The target is an AMP-dependent synthetase/ligase domain-containing protein from Euteleostomi.

Target sequence: MLIGDKRKFLSMLLTLKCACNAETMEPTDELSLEAVEYCQQLGSQATKVSDIIGGKDKEIYRSIQEGIDHVNSRAISNAQRIQKWAVLGRDFSIAGGELGPTMKLRRSVVLEMYHKEIESFYTE

Starting nanobody, numbered sequentially along the chain: QVQLQESGGGLVQAGGSLRLSCAAAGRTDSIAGMGWFRQAPGKEREFVGTMLLLSGSTYYADSVKGRFIISRDNAKNTVYLQMNSLKPEDTAVYYCAARARVGGEGIFTIYWGQGTQVTVSS

A model of the two together, with the target as the first chain:
């Protein structure tokens, strides 16, 4: 999710695709099979989101930063550059309230739940 | 840790009303949202509704919109589910769920109550 309305620069919250609990339909700490395969292509052996977050997985974080640098090469001002980002510990879900019934992101929910992470991007 | 205790379940006739309560204990300052799921016999547990505790904003499953209302006490330690115009299809075990921040930044988990039975007779 991209953040930056009325800010000096853009920031981003990222989620990784996770396996869901079959009973509750809630995302777990376990990466989806597809996400594990993608991590392996990047040189990572991670199987859990908790193995990656907080910069623990340098291969995944390098790959994310490279993608962001590519996008930023097209920015014409500082306000258009993604300068801060974080990988969240859980994927967004209907059960968590981040997604509506049509699978659309509810930005107001994410902004409230992750307000500490978002404000930390702009207080450094 | 967060502990949740549901109460208020029971038997009610179709068209009736029932109010569930969920009291939170432990690290309640870590809770960002509280809500309700339900599970009927032989079915998967399904989302009913949730409340974001900072704003009080609520979100509901389509099957209960307009009939169920989530509210809270002033201390934000207890949430309620007001169930109106109950149908036999609403018969289920109802679980309270708390979304709480744990560990490092951006890490949330869900704590579950033990459930309370709601039975709607026709």
């Amino acid at each position: 999710m991209l953040i930056g309305d009325k800010r000096k620069f853009l920031s981003m919250l990222l989620t990784l695709k996770c396996a869901c609990n079959a009973e509750t339909m809630e995302p777990t700490d376990e990466l989806s099979l597809e996400a594990v395969e993608y991590c392996q292509q990047l040189g990572s052996q991670a199987t859990k989101v908790s193995d990656i977050i907080g910069g623990k997985d340098k291969e995944i974080y390098r790959s994310i930063q490279e993608g962001i640098d590519h996008v930023n090469s097209r920015a014409i001002s500082n306000a258009q550059r993604i300068q801060k980002w974080a990988v969240l510990g859980r994927d967004f879900s209907i059960a968590g309230g981040e997604l509506g019934p049509t699978m659309k992101l509810r930005r107001s929910v994410v902004l409230e739940m992750y307000h500490k992470e978002i404000e930390s991007f702009y207080t450094e | 840790q967060v502990q949740l205790q549901e109460s208020g379940g029971g038997l009610v006739q179709a068209g009736g009303s029932l109010r569930l309560s969920c009291a939170a204990a432990g690290r309640t300052d870590s809770i960002a949202g509280m809500g309700w799921f339900r599970q009927a016999p032989g079915k998967e547990r399904e989302f009913v509704g949730t409340m974001l505790l900072l704003s009080g904003s609520t979100y509901y499953a389509d099957s209960v919109k307009g009939r169920f209302i989530i509210s809270r006490d002033n201390a934000k330690n207890t949430v309620y589910l007001q169930m109106n115009s109950l149908k036999p299809e609403d018969t289920a075990v109802y679980y309270c769920a708390a979304r709480a921040r744990v560990g490092g930044e951006g890490i949330f988990t869900i704590y579950w109550g033990q459930g309370t039975q709601v039975t709607v007779s026709s």

All structures and binding outcomes here are computed estimates, and none has been measured.

## Candidate 1: positions 29 and 99

Carrying D to F at position 29 and R to L at position 99, the modelled complex appears less stable than that of the starting design. The binder's D29, in CDR1, has no steady target contact, whereas its R99, in CDR3, hydrogen bonds to the backbone of target G96 and rests against G96 and M113. Leucine cannot supply that bond, which may matter, but the candidate has no reliable pose and the two mutations cannot be separated.

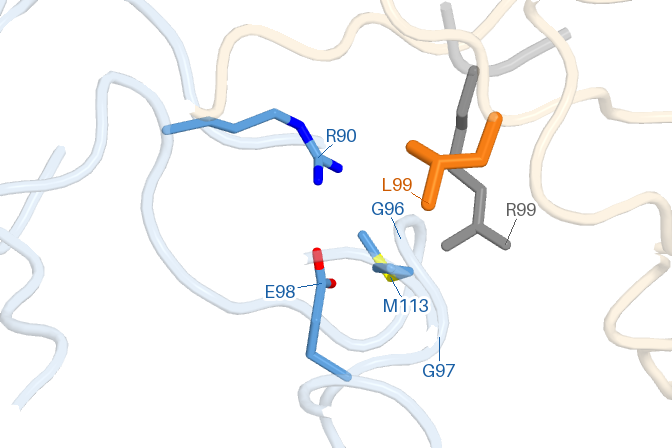
R to L at position 99 near target G96, E98 and M113, with the old side chain gray, the new one orange and target residues blue. Each close-up shows one of several predicted models, with close polar atoms joined by dashes; a bond that most other predictions lack is treated as absent in the text.

## Candidate 2: positions 54 and 59

Against the starting design, the candidate with L to Y at position 54 and Y to W at position 59, both in CDR2, loses on predicted affinity. The binder's L54 touches target E112 and binds it through the backbone, while Y59 lies against target R106 and V109 and hydrogen bonds to S108. Both replacements are bulkier and might crowd this helix, though no dependable pose emerges to show it.

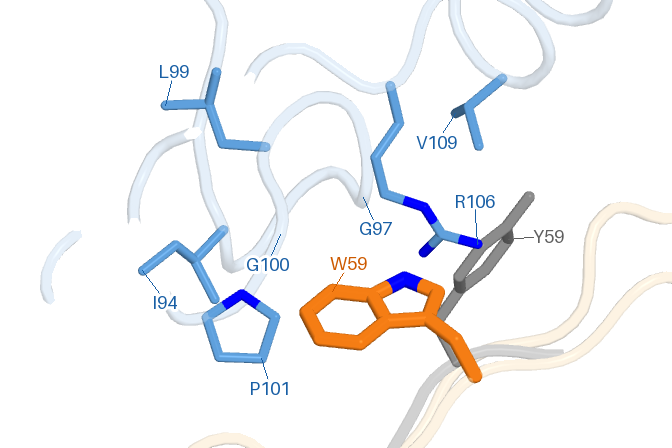
Y to W at position 59, with target G97, P101, R106 and V109.

## Candidate 3: positions 109 and 110

T to E at position 109 and I to T at position 110 are predicted to leave the binder better able to bind the target. In CDR3, T109 has no lasting contact, but the new E109 forms a salt bridge with target R90. T110 keeps the isoleucine's contact with target E26 and adds a hydrogen bond to it.

The binder's I107 also gains contact with target G89 and R90, and its E105 with I53, while R99 loses its bond to G96. Matching polar side chains to charged partners plausibly explains the gain, though neither mutation can take sole credit. Both are carried forward.

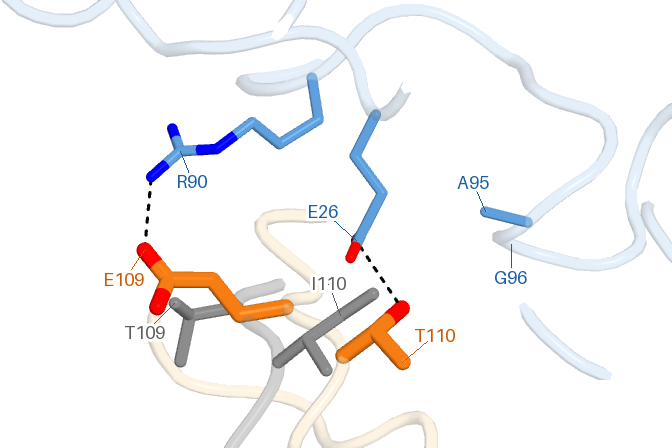
T to E at position 109 and I to T at position 110, with target E26, R90, A95 and G96.

## Candidate 4: positions 99 and 105

Next come R to N at position 99 and E to R at position 105, and the prediction is reduced binding. In the best design so far, the binder's R99 forms salt bridges with target E26 and E98, while E105 touches I53 and G54 and pairs its backbone with that of G89.

The candidate docks differently. Its N99 only grazes target N72 and R81, and R105 hydrogen bonds with K84 and E124. Removing a positive charge from between acidic partners may help unseat the original pose.

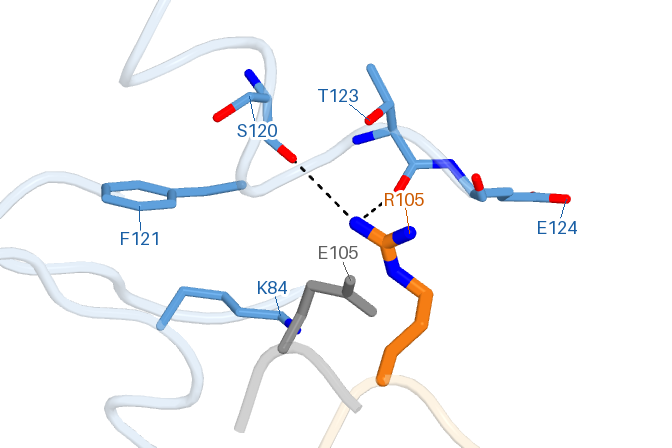
E to R at position 105 near target K84 and E124, with the old binder laid onto the new pose.

## Candidate 5: positions 55 and 108

Of the best design so far and the candidate with S to Y at position 55 and F to I at position 108, the former is predicted to be much the better binder. The binder's S55 hydrogen bonds to target E112 through backbone and side chain, and its F108 lies against target M113 and Y114. One mutation enlarges a small polar residue and the other removes an aromatic ring. Either could hurt, and no convincing pose is found.

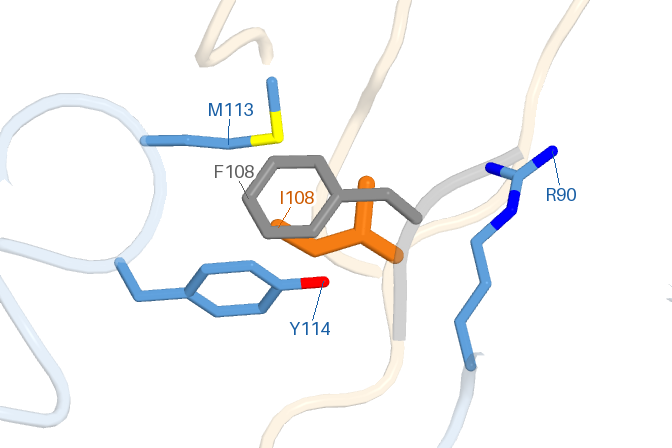
F to I at position 108, with target R90, M113 and Y114.

## Candidate 6: positions 32 and 101

With A to I at position 32 and R to H at position 101, the complex is expected to bind far less tightly than that of the best design so far. The binder's A32 just brushes target M113. Its R101 hydrogen bonds to the M113 backbone and forms a salt bridge with target E117, despite lying against the positive K116. Histidine is shorter and mostly neutral, so it probably cannot do this job. The pose is unresolved, however, and I32 may contribute.

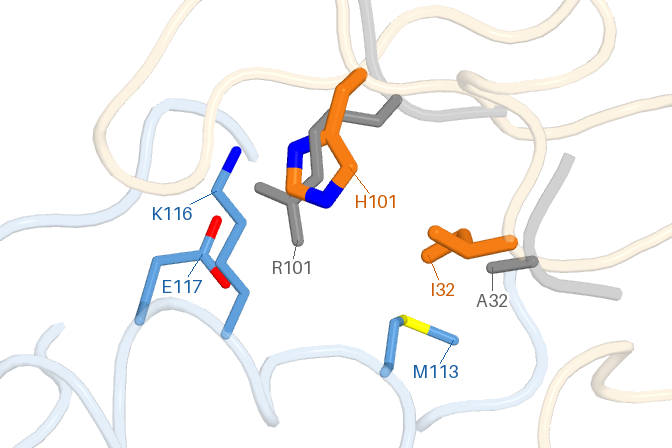
A to I at position 32 and R to H at position 101, with target M113, K116 and E117.

## Candidate 7: position 101

Carrying only R to N at position 101, the modelled complex appears far less stable than that of the best design so far. No reliable pose remains, and this time a single mutation is responsible. Asparagine can hydrogen bond but lacks arginine's length and charge. The links to target M113 and E117 therefore seem to outweigh any repulsion from K116.

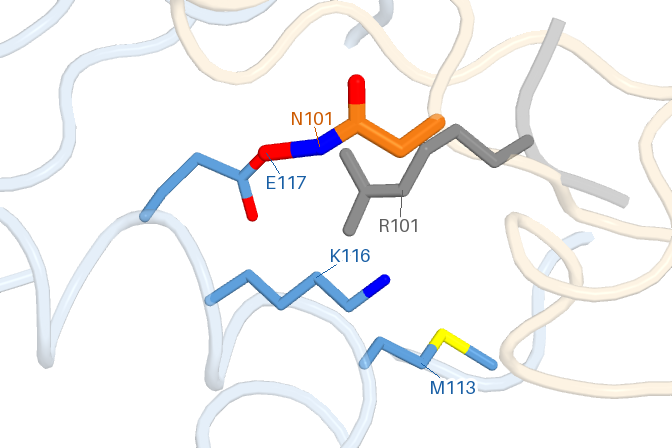
R to N at position 101, with target M113, K116 and E117.

## Candidate 8: position 55

Against the best design so far, S to T at position 55 loses on predicted affinity. Threonine preserves serine's hydrogen bonding to target E112 and adds packing against it, while the binder's I107 loses contact with target R90. The local contacts do not explain the loss, a reminder that even a conservative mutation can carry a cost.

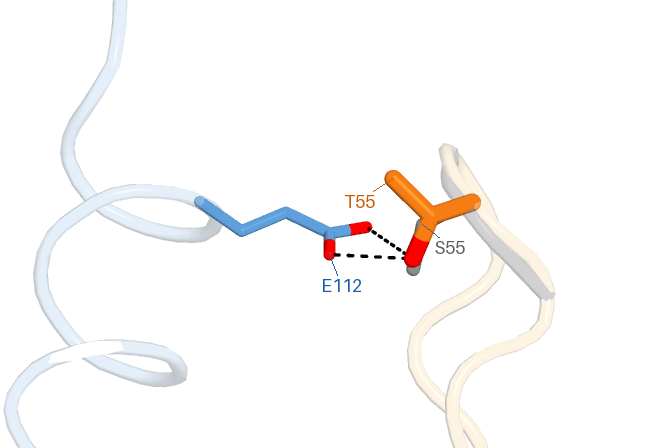
S to T at position 55, beside target E112.

## Candidate 9: position 55

S to K at position 55 is predicted to leave the binder less able to bind the target. Lysine might seem a natural partner for target E112, but no salt bridge forms. It keeps the backbone bond and leans on E112, giving up serine's side-chain bond.

The binder's S57 now bonds to E112, and its L54 loses that bond while gaining contact with target H115. CDR3 also loses some contact with target I53 and R90. Together with the threonine result, this suggests that position 55 needs a very small side chain.

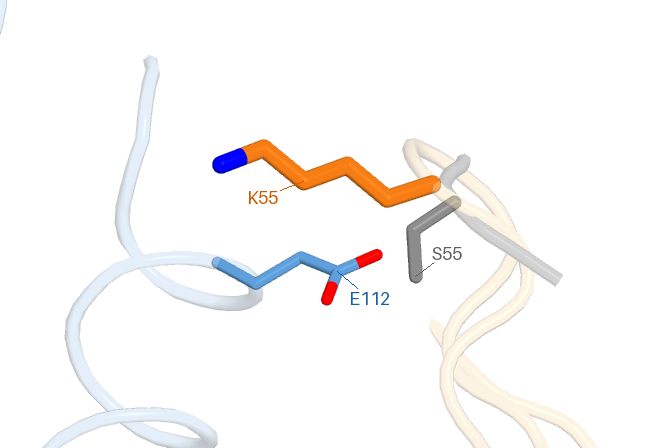
S to K at position 55, beside target E112.

## Candidate 10: positions 59 and 108

For Y to W at position 59 with F to L at position 108, the prediction is essentially unchanged binding, and neither mutation is kept. The binder's W59 lacks tyrosine's bond to target S108 but covers G97, R106 and V109. Its L108 meets target M113 and Y114, as phenylalanine does, and smaller contacts shift around G89.

Both positions seem to allow some hydrophobic alternatives, although opposing effects could cancel. This also casts suspicion on Y54 in candidate 2.

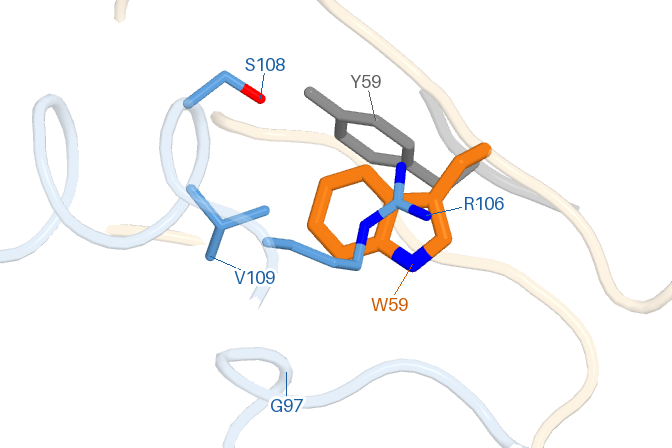
Y to W at position 59, with target G97, R106, S108 and V109.

## Candidate 11: positions 101 and 107

Between the best design so far and the candidate with R to P at position 101 and I to A at position 107, the prediction strongly favors the former. Proline cannot reproduce the binder's R101 links to target M113 and E117, and alanine offers little of the surface that I107 lays against target I53, G89 and R90. No trustworthy pose results. Losing R101 is already very costly alone, so this says little about position 107.

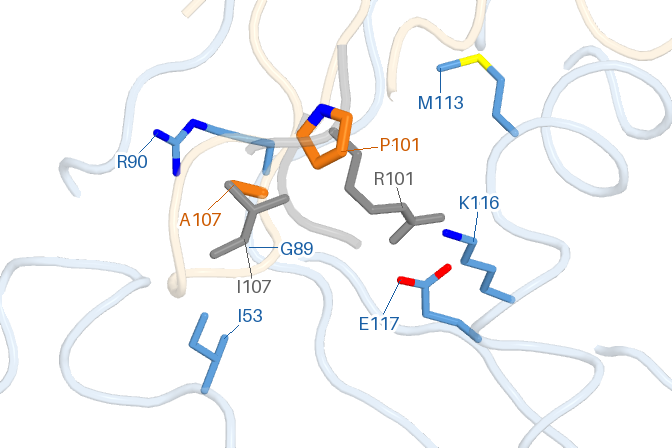
R to P at position 101 and I to A at position 107 near target I53, R90, M113 and E117, with the candidate laid onto the earlier design's pose.

## Candidate 12: positions 53 and 54

With L to Y at position 53 and L to G at position 54, the complex is expected to bind far less tightly than that of the best design so far. The binder's L53 hardly meets target E112, while L54 provides packing and a backbone bond there. Glycine removes the packing side chain and may loosen CDR2, and tyrosine adds bulk next door. With no settled pose, the cause stays uncertain.

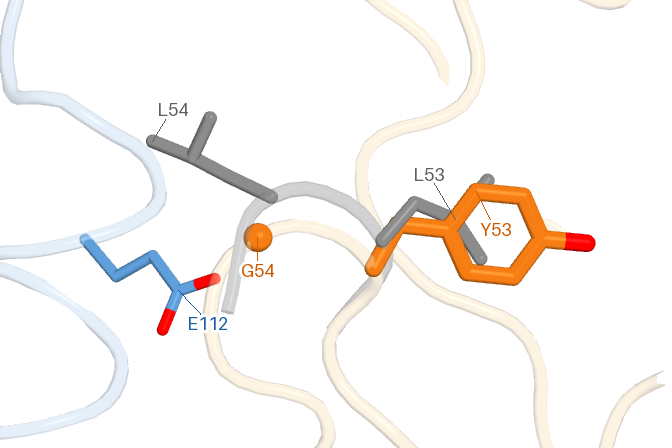
L to Y at position 53 and L to G at position 54, beside target E112.

## Candidate 13: positions 33 and 59

Carrying G to L at position 33 and Y to F at position 59, the modelled complex appears more stable than that of the best design so far. In CDR1, G33 makes no steady contact, but L33 reaches target V109 and M113. The binder's F59 gives up the bond to target S108 and sits against R106 and V109.

The framework's F37 gains contact with target I94, while CDR3 loses some around I53 and G89. Better coverage of the helix's hydrophobic face is a likely explanation, though the mutations are not tested apart. Both are kept.

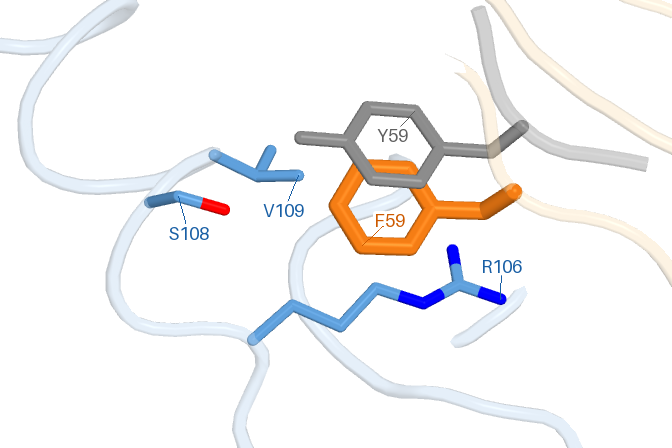
Y to F at position 59, with target R106, S108 and V109.

## Candidate 14: position 110

Against the best design so far, T to I at position 110 roughly ties on predicted affinity, so threonine stays. By now the binder's T110 only skims target E26, A95 and G96. Isoleucine sits more fully against them, and the binder's R99 regains its bond to G96, but I107 loses contact with target R90. The tie hints that E109 matters more in candidate 3, although the surrounding design has since changed.

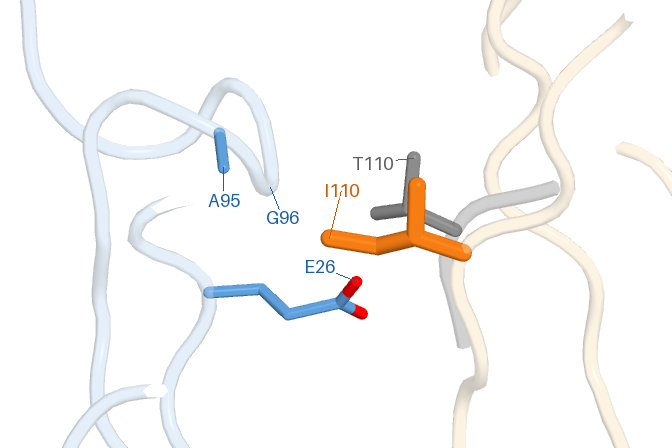
T to I at position 110, with target E26, A95 and G96.

## Candidate 15: positions 105 and 108

E to R at position 105 and F to V at position 108 are predicted to leave the binder far less able to bind the target. The binder's E105 scarcely touches target E117, while R105 meets G54 and pairs with the G89 backbone. V108 keeps phenylalanine's partners, target M113 and Y114, and adds R90.

However, the binder's R101 loses its salt bridge to E117, gaining a bond to the backbone of target E112, and I107 parts from R90. The lost bridge may be the main cost, but either mutation could cause it.

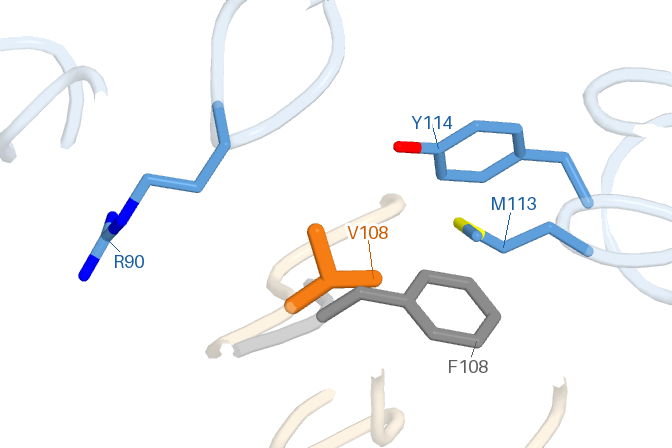
F to V at position 108, with target R90, M113 and Y114.

## Candidate 16: position 57

For S to E at position 57, the prediction is enhanced binding, and the mutation is kept. In CDR2, S57 has no steady contact, whereas the longer E57 hydrogen bonds to target S108. This probably helps by giving S108 a partner again after the loss of the binder's Y59 hydroxyl.

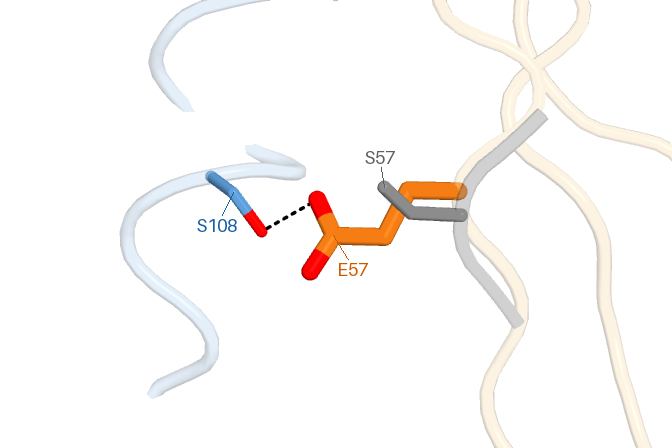
S to E at position 57, beside target S108.

## What the predictions favor

The best design overall is candidate 16, which combines L33, E57, F59, E109 and T110. It is predicted to bind far better than the start, with moderate confidence in the modelled interface.

Final sequence: QVQLQESGGGLVQAGGSLRLSCAAAGRTDSIALMGWFRQAPGKEREFVGTMLLLSGETFYADSVKGRFIISRDNAKNTVYLQMNSLKPEDTAVYYCAARARVGGEGIFETYWGQGTQVTVSS

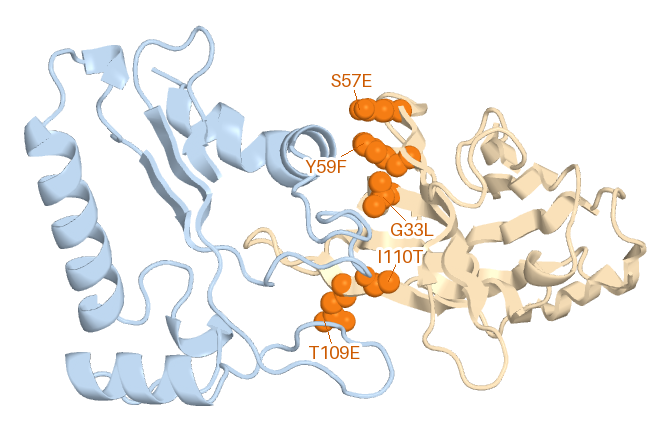
The whole final complex, with the target pale blue, the binder pale orange and side chains that differ from the start as orange spheres.

The predictions favor a binder that covers target V109, M113 and Y114 with hydrophobic side chains, here L33, L52, F59 and F108. Around that patch they favor matched polar partners: binder R101 for target E117 and the M113 backbone, a small S55 and the L54 backbone for E112, and E57 for S108. On the target's loops, binder R99 pairs with E98 and E109 with R90, while I107 and the framework's F37 and F47 add packing. Position 110 accepts threonine or isoleucine.

The clearest things to avoid are replacing binder R101 and enlarging S55. Replacing R99 or L54, putting arginine at 105, or putting β-branched isoleucine or valine at 108 is also disfavored, though only on evidence from paired mutations. Each predicted gain includes giving an idle binder position a side chain that reaches a suitable partner while these anchors stay in place.